# An antibody Fv against a Pseudomonas lectin domain protein

The target is a calcium-mediated lectin domain-containing protein from Pseudomonas.

Target sequence: MSEHSGLLLSNGYLAVGIGNSFFVSEDLTVIHTSQLLRIEAPGTGNSAGKFIITVNNPGNGGTAIPVGPGNPSQLTYERYGYPTRHAGSGSITFVWDPTRKTLDATFEAVLVPVAQYPAVKLTDGAIRYFE

Starting Fv, numbered sequentially along each chain: VH: QVQLVQSGAEVKKPGASVKVSCKASGYTFTSRNAHWVRQAPGQGLEWMGYIEFDDGDTKYAQNFQDRVTMTRDTSISTAYMELSRLRSDDTAVYYCARVLRKEGSKKDKLYWGQGTTVTVSS VL: DIVMSQSPSSLSASVGDRVTITCKSSQSFKGILGSLLFLAWYQQKPGKSPKLLIYWNFLLYSGVPDRFSGSGSGTDFTLTISSLQPEDFATYYCQQYYSGGTFGQGTKLEIK

Folding the sequences together gives this model.
Amino acid sequence: MSEHSGLLLSNGYLAVGIGNSFFVSEDLTVIHTSQLLRIEAPGTGNSAGKFIITVNNPGNGGTAIPVGPGNPSQLTYERYGYPTRHAGSGSITFVWDPTRKTLDATFEAVLVPVAQYPAVKLTDGAIRYFE
Amino acid sequence: QVQLVQSGAEVKKPGASVKVSCKASGYTFTSRNAHWVRQAPGQGLEWMGYIEFDDGDTKYAQNFQDRVTMTRDTSISTAYMELSRLRSDDTAVYYCARVLRKEGSKKDKLYWGQGTTVTVSS
Amino acid sequence: DIVMSQSPSSLSASVGDRVTITCKSSQSFKGILGSLLFLAWYQQKPGKSPKLLIYWNFLLYSGVPDRFSGSGSGTDFTLTISSLQPEDFATYYCQQYYSGGTFGQGTKLEIK
């Protein structure tokens, strides 16, 4: 995980490099059950779109989990007026604390090309969430 | 309408210590952390450190590491900064900046106190 | 500690002008989330506490007009005011908050 930040202005965030740009969400919805971890991250301000990340049978984490078709984790990027994008490859590592209801994660992925839109790298993904 | 009120101005001699307080009042909120930032006359902002309200953990700027102590009293929502072995170049306005979340809100906000003038002179 | 260097130290401009202020960090934040996103900009008027304008390098804080914008990556960051208003004459500071929270030395924006 990255070094501690002294300035945190929400109940958590998802931040990620998307191509040559950046995306930040401060309006996370996190659901953690024995069957599913689901993270919804609509963009804040001029970050367009929404990320959705899922992990099947997540447990409390601690090790890297592959992202993409046939893997326990899926990642989707939705943006109004654009085709939905799916990660074809990637990795997420998370820690869930069920007592405090907190999530820390790092991730990276590659969005599969669709129509005229080429593959997009997602780099340096980070998630911090608390209730 | 959250309000941060800092303690009043102080005049100190070199070698003394000063303790500045920063009380949050208003509606119900969750206290996250408190930063201390000072500003010498005619100069820029200088970050001194922060304290986390939940557990009292601190991080200090390297230049203050051996002279500053930050504490808090959660029962009265007050943060404290104590600077020891004062020198004339410690003359500054000392600000607290606190991250608070109003109960029922998903978003934290950053609030600043009014500043506390500390004058160190012989 | 990470050093933040601002330029220019002062700037004169007229209402309606487009203004840019730059901030340079002593360390590259590239390749680590915190290094690219943990940057803030503040406005301060004489005798007043600072006011947060931009955080996450590019996000407007609540209530800040959209004529303010932030950009940059790596070591180089820019605050832009697209059409200067009378209330924008102030001193501006950048702050990294990846490790601690060091400020730049400030840029004073004065009316021409």

All structures and binding changes here are computed, not measured, and reflect how a model rates each variant's predicted interface.

## CDR-H3 and the light-chain loops

Round 1 combines heavy-chain V99->L + light-chain G34->E. The valine rests against target L9, while the glycine has no stable contact. Predicted affinity increases, and the pair enters the baseline, the design on which later rounds build. The leucine meets target L7, the glutamate lies against target H4 and hydrogen-bonds to Y13, and heavy-chain K107 gains a salt bridge to target E26. Either added nonpolar packing or the new polar contacts could be responsible.

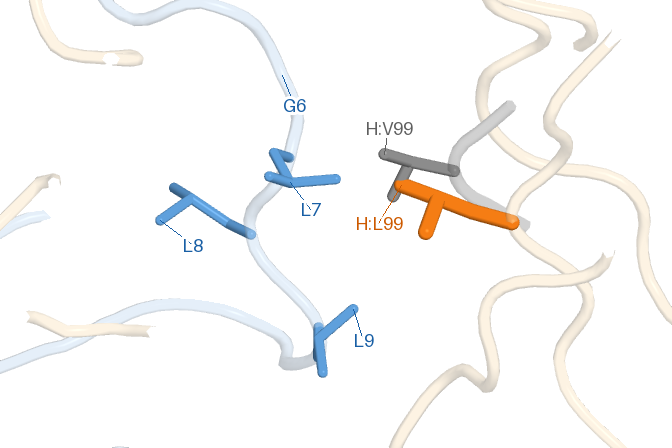
Heavy-chain V99->L, with the old side chain gray, the new one orange and target G6, L7, L8 and L9 blue. In every panel, a dashed line is a polar contact in that particular model; the description keeps to bonds found in a majority of the models.

Round 2 tries light-chain L37->R + Y98->P, whose original residues contact target F22 and H4, respectively. The pair is predicted to impair binding and is dropped. The arginine leaves F22 and pairs with target E3 but approaches the positive R128, while the proline only grazes target S5. Lost packing and charge repulsion may outweigh the salt bridge.

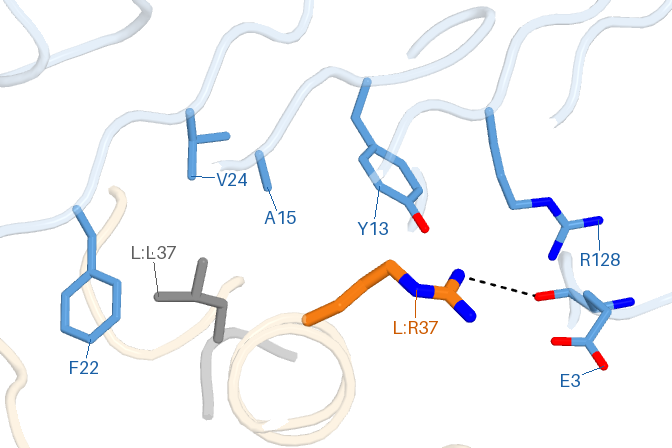
Light-chain L37->R with target E3, Y13, F22 and R128.

In round 3, heavy-chain L99->P + light-chain G31->D replaces the leucine on target L7 and a glycine that skims target D124. Predicted affinity decreases, so the baseline stands. The aspartate remains peripheral, and the proline only brushes target L8 and L9, suggesting that the L7 contact is missed.

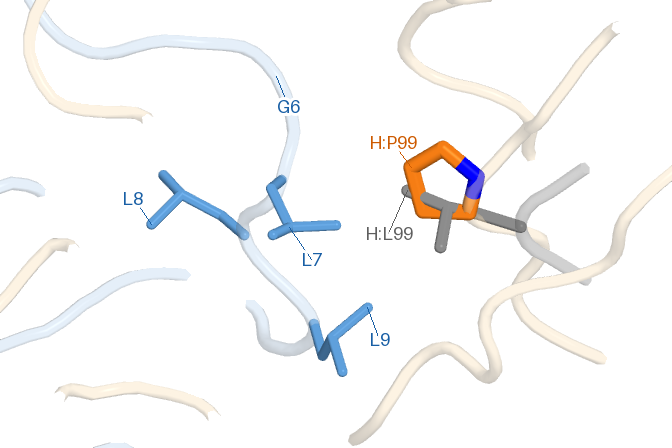
Heavy-chain L99->P beside target G6 through L9.

Round 4 makes heavy-chain K107->R + D108->P + light-chain Y97->F. The lysine pairs with target E26 and D27, the aspartate forms a backbone hydrogen bond with target L9, and the tyrosine touches target L7. Predicted affinity probably decreases, and none is kept. Phenylalanine preserves the L7 contact, but arginine pairs only with E26. Proline, which has no amide hydrogen, loses the L9 bond, a plausible cost.

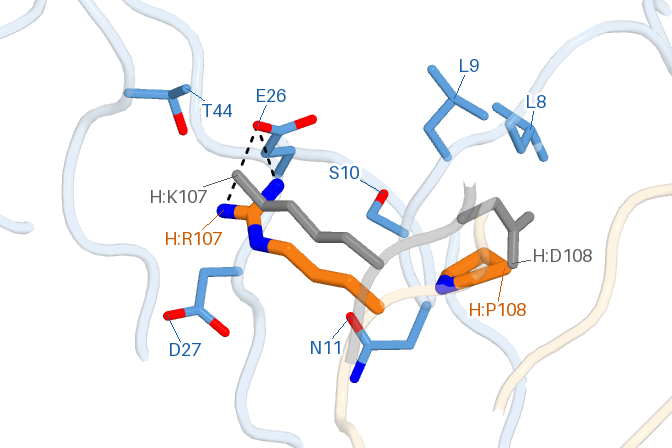
Heavy-chain K107->R + D108->P with target L9, S10, E26 and D27.

## CDR-L1 at target Y13 and F22

Round 5 introduces light-chain E34->W + L37->E. The original glutamate engages target H4 and Y13, and the leucine touches target F22. Predicted affinity decreases sharply, and both are discarded. The tryptophan lies against target R128, giving up the Y13 hydrogen bond, while the new glutamate sits on F22. Both the lost bond and a charge against a nonpolar ring could contribute.

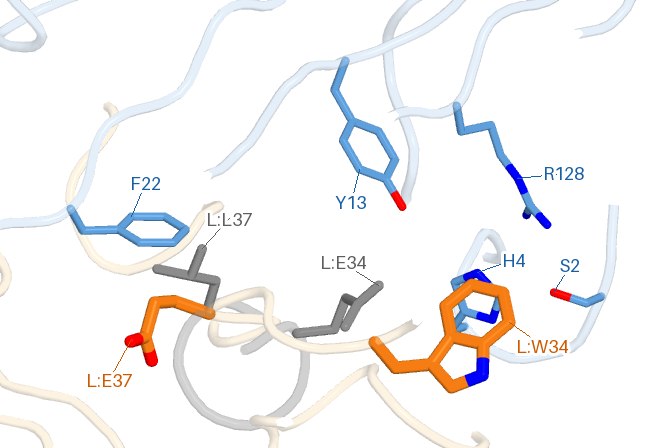
Light-chain E34->W + L37->E with target Y13, F22 and R128, the old binder overlaid on the new pose.

Round 6 tests light-chain L37->D + F38->R, replacing the leucine on target F22 and a phenylalanine against target H4, L8 and Y13. The combination is predicted to impair binding greatly and is set aside. The modelled placement is too uncertain for contacts to explain why, though every variant with a charge at light-chain 37 has fared worse.

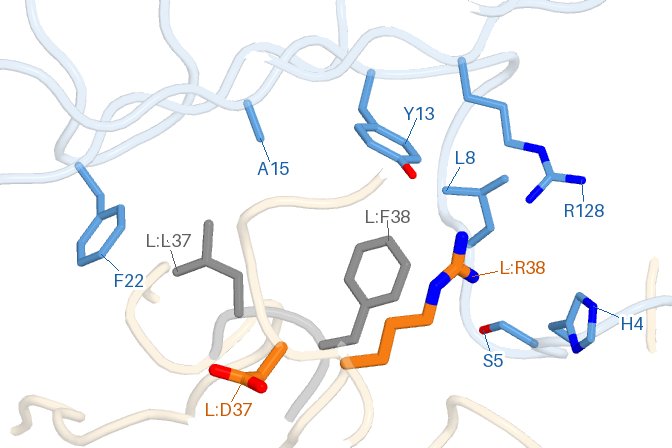
Light-chain L37->D + F38->R with target H4, L8, Y13 and F22.

## The heavy chain along the target's N-terminal loop

Round 7 brings heavy-chain R32->H + Y50->K. The arginine lightly touches target L8, L9, S10 and F130, and the tyrosine covers target G6. Predicted affinity decreases, leaving the baseline unchanged. The histidine finds no lasting partner, the lysine bonds to the target S5 backbone, and heavy-chain N33 loses its bond to G6. The new bond apparently does not repay these losses.

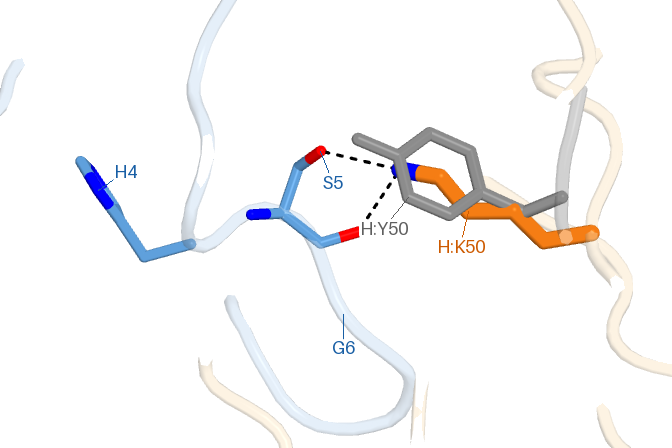
Heavy-chain Y50->K beside target H4, S5 and G6.

Round 8 combines heavy-chain K107->R + D108->Y + light-chain I32->T. The lysine pairs with target E26 and D27, the aspartate holds target L9, and the isoleucine has no regular contact. The set is predicted to improve binding and joins the baseline. Arginine keeps the salt bridges, tyrosine keeps the packing and backbone bond at L9, and threonine stays unengaged. Heavy-chain R32 gains a hydrogen bond to target N11, so the benefit may be indirect.

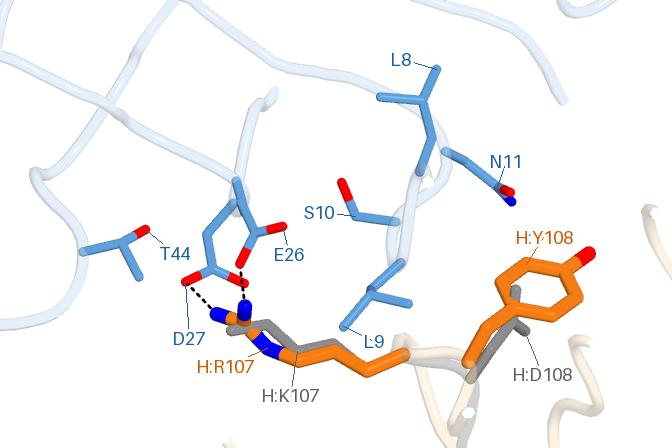
Heavy-chain K107->R + D108->Y with target L9, N11, E26 and D27.

In round 9, heavy-chain D55->N + L99->D + Y108->F alters a noncontacting aspartate and the residues on target L7 and L9. Predicted affinity decreases, and the baseline is retained. Asparagine makes no steady contact and phenylalanine still holds L9, but the new aspartate only skims the loop, and heavy-chain R32 loses target N11. Trading leucine for a charge beside nonpolar L7 is a likely cause.

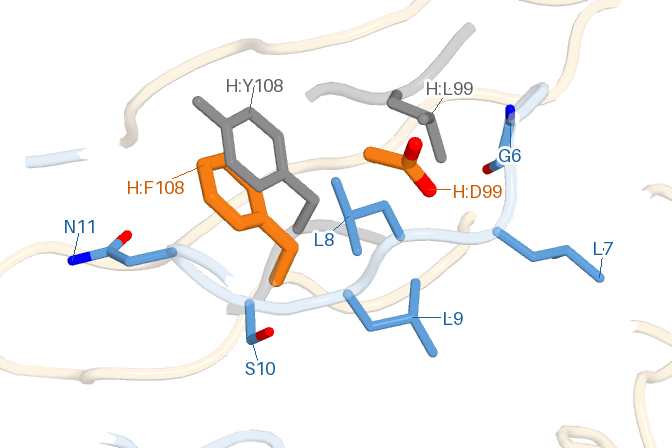
Heavy-chain L99->D + Y108->F along target G6 through N11.

Round 10 pairs heavy-chain L99->Q + light-chain F58->S. The leucine contacts target L7, and the phenylalanine spans target F22, V24 and N46. A large decrease in predicted affinity rules the pair out. Glutamine bonds to the target L8 backbone, but serine makes no stable contact. The polar bond seems poor compensation for the hydrophobic packing removed.

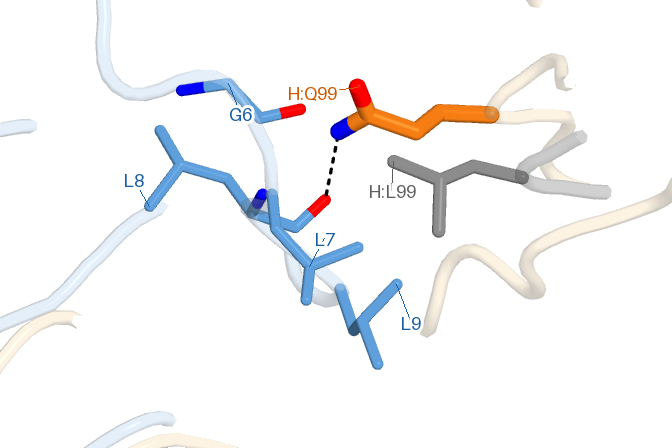
Heavy-chain L99->Q beside target G6 through L9.

Round 11 makes heavy-chain Y108->K + L110->F + light-chain Y98->N. The heavy-chain residues engage target L9 and L7, while the light-chain tyrosine grazes target H4 and S5. The set is predicted to impair binding severely and is dropped. Phenylalanine still meets L7 and asparagine stays marginal, but lysine loses the L9 backbone bond. Heavy-chain R32 also loses its bonds to target L8, S10 and N11, suggesting that the loop is seated differently.

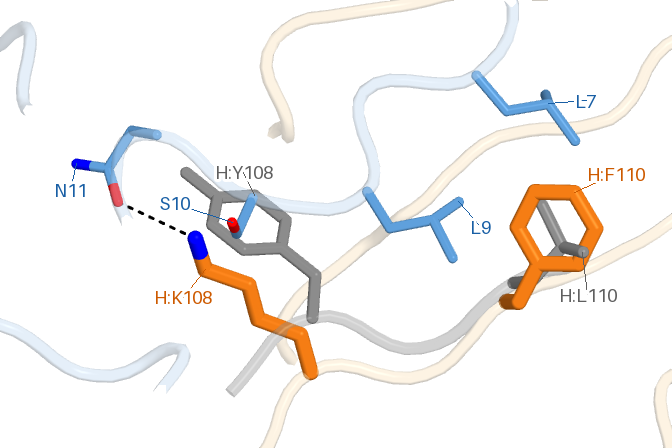
Heavy-chain Y108->K + L110->F with target L7, L9, S10 and N11, the old binder overlaid on the new pose.

Round 12 applies heavy-chain R107->K + Y108->D, restoring the starting residues at the contacts with target E26, D27 and L9. Predicted affinity decreases, so arginine and tyrosine stay. Aspartate retains the L9 bond, but lysine pairs only with E26, and heavy-chain R32 loses target S10. Because light-chain T32 is unchanged, the comparison supports a benefit from the heavy-chain pair of round 8, without separating its members.

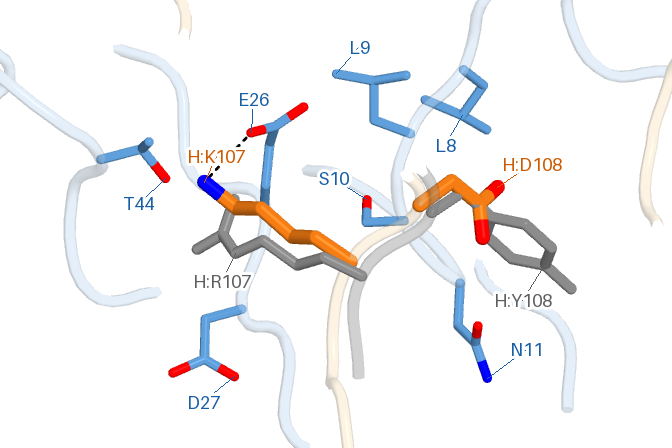
Heavy-chain R107->K + Y108->D with target L9, S10, E26 and D27.

## The target's strands and adjoining loop

Round 13 tests light-chain L33->I + N57->M. The leucine lies on target A15, V16 and F22, while the asparagine has no steady partner. Predicted affinity increases, and both substitutions are carried forward. Isoleucine keeps the same neighbours, methionine reaches F22, and light-chain L36 regains contact with that ring. Fuller nonpolar cover of F22 is a plausible explanation.

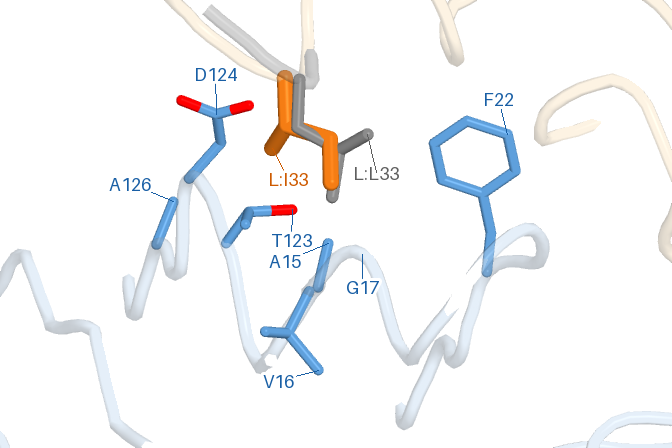
Light-chain L33->I with target A15, V16 and F22.

In round 14, light-chain L36->E + F38->R replaces residues on target F22 and Y13, respectively. Predicted affinity is essentially unchanged, and the baseline stays. Glutamate disengages, while arginine hydrogen-bonds to Y13, perhaps offsetting lost packing. This tolerance points to light-chain L37->D as the likelier problem in round 6, although the backgrounds differ.

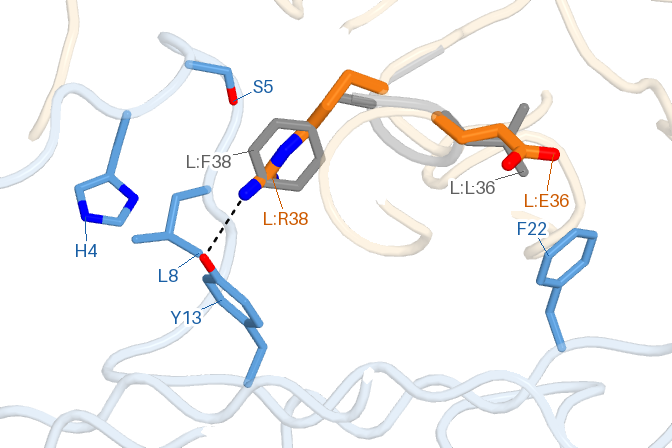
Light-chain L36->E + F38->R with target Y13 and F22.

Round 15 combines heavy-chain R32->Y + light-chain I33->W. The arginine hydrogen-bonds to target L8, S10 and N11, and the isoleucine covers target A15, V16 and F22. Predicted affinity decreases steeply, so neither is adopted. Tyrosine trades those bonds for contact with target F130, while tryptophan extends onto target G17 and D124. The wider contact may not make up for the lost bonds, or the bulky ring may itself fit poorly.

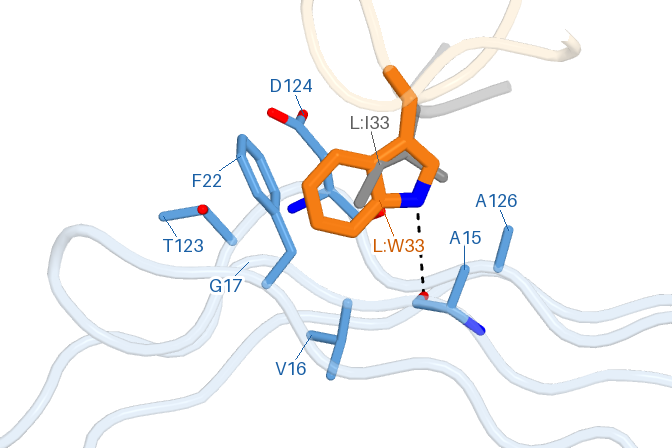
Light-chain I33->W with target A15, V16, G17, F22 and D124.

Round 16 tries heavy-chain L110->V + light-chain Y97->H, where both original residues press against target L7. The pair is predicted to impair binding greatly and is not kept. The shorter valine scarcely reaches L7, while histidine retains it and adds a backbone bond to target S5. Packing on target G6, Y13 and F22 is also reduced, so a looser fit around L7 may unsettle the wider interface.

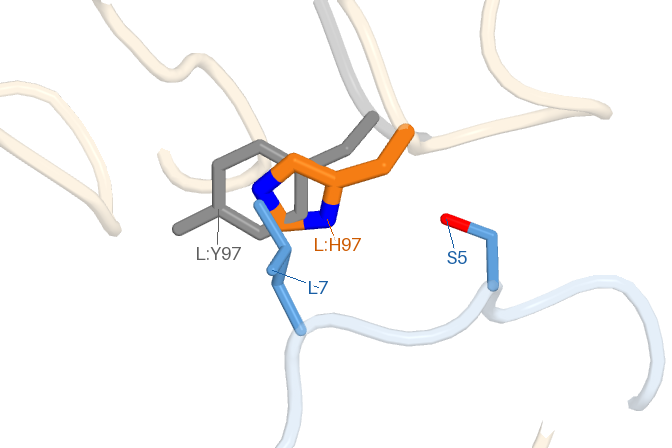
Light-chain Y97->H beside target S5 and L7.

## The assembled interface

The best design is the baseline from round 13, with predicted affinity far above that of the start. It carries heavy-chain V99->L + K107->R + D108->Y and light-chain I32->T + L33->I + G34->E + N57->M.

Final Fv: VH: QVQLVQSGAEVKKPGASVKVSCKASGYTFTSRNAHWVRQAPGQGLEWMGYIEFDDGDTKYAQNFQDRVTMTRDTSISTAYMELSRLRSDDTAVYYCARLLRKEGSKRYKLYWGQGTTVTVSS VL: DIVMSQSPSSLSASVGDRVTITCKSSQSFKGTIESLLFLAWYQQKPGKSPKLLIYWMFLLYSGVPDRFSGSGSGTDFTLTISSLQPEDFATYYCQQYYSGGTFGQGTKLEIK

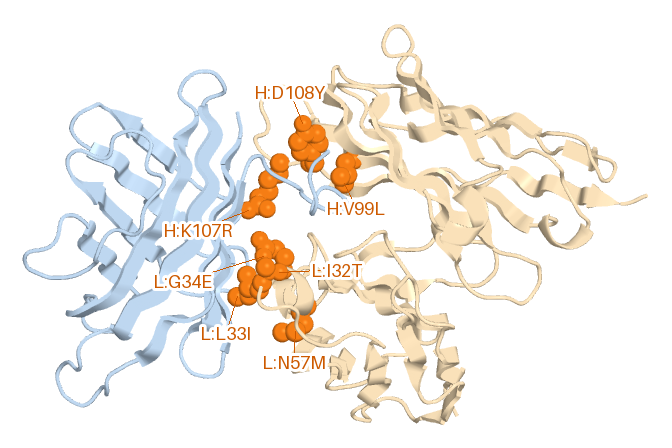
The final complex, with the target pale blue, the binder pale orange and side chains that differ from the start as orange spheres.

Since substitutions come in groups, preferences at single positions are inferences. Along the target's N-terminal loop, the predictions favor nonpolar packing on L7 from heavy-chain L99 and L110 and light-chain Y97. They also favor heavy-chain Y108 packed and backbone-bonded to target L9, heavy-chain R32 donating hydrogen bonds to target L8, S10 and N11, and positive heavy-chain R107 facing target E26 and D27.

On the strands, the predictions favor hydrophobic cover of target A15, F22 and V24 by light-chain I33, L37, M57 and F58, with a hydrogen-bonding partner such as light-chain E34 for target Y13. They argue against charges at light-chain 37, proline or polar residues at heavy-chain 99, loss of the backbone bond at heavy-chain 108, and smaller side chains at heavy-chain 110 or light-chain 58.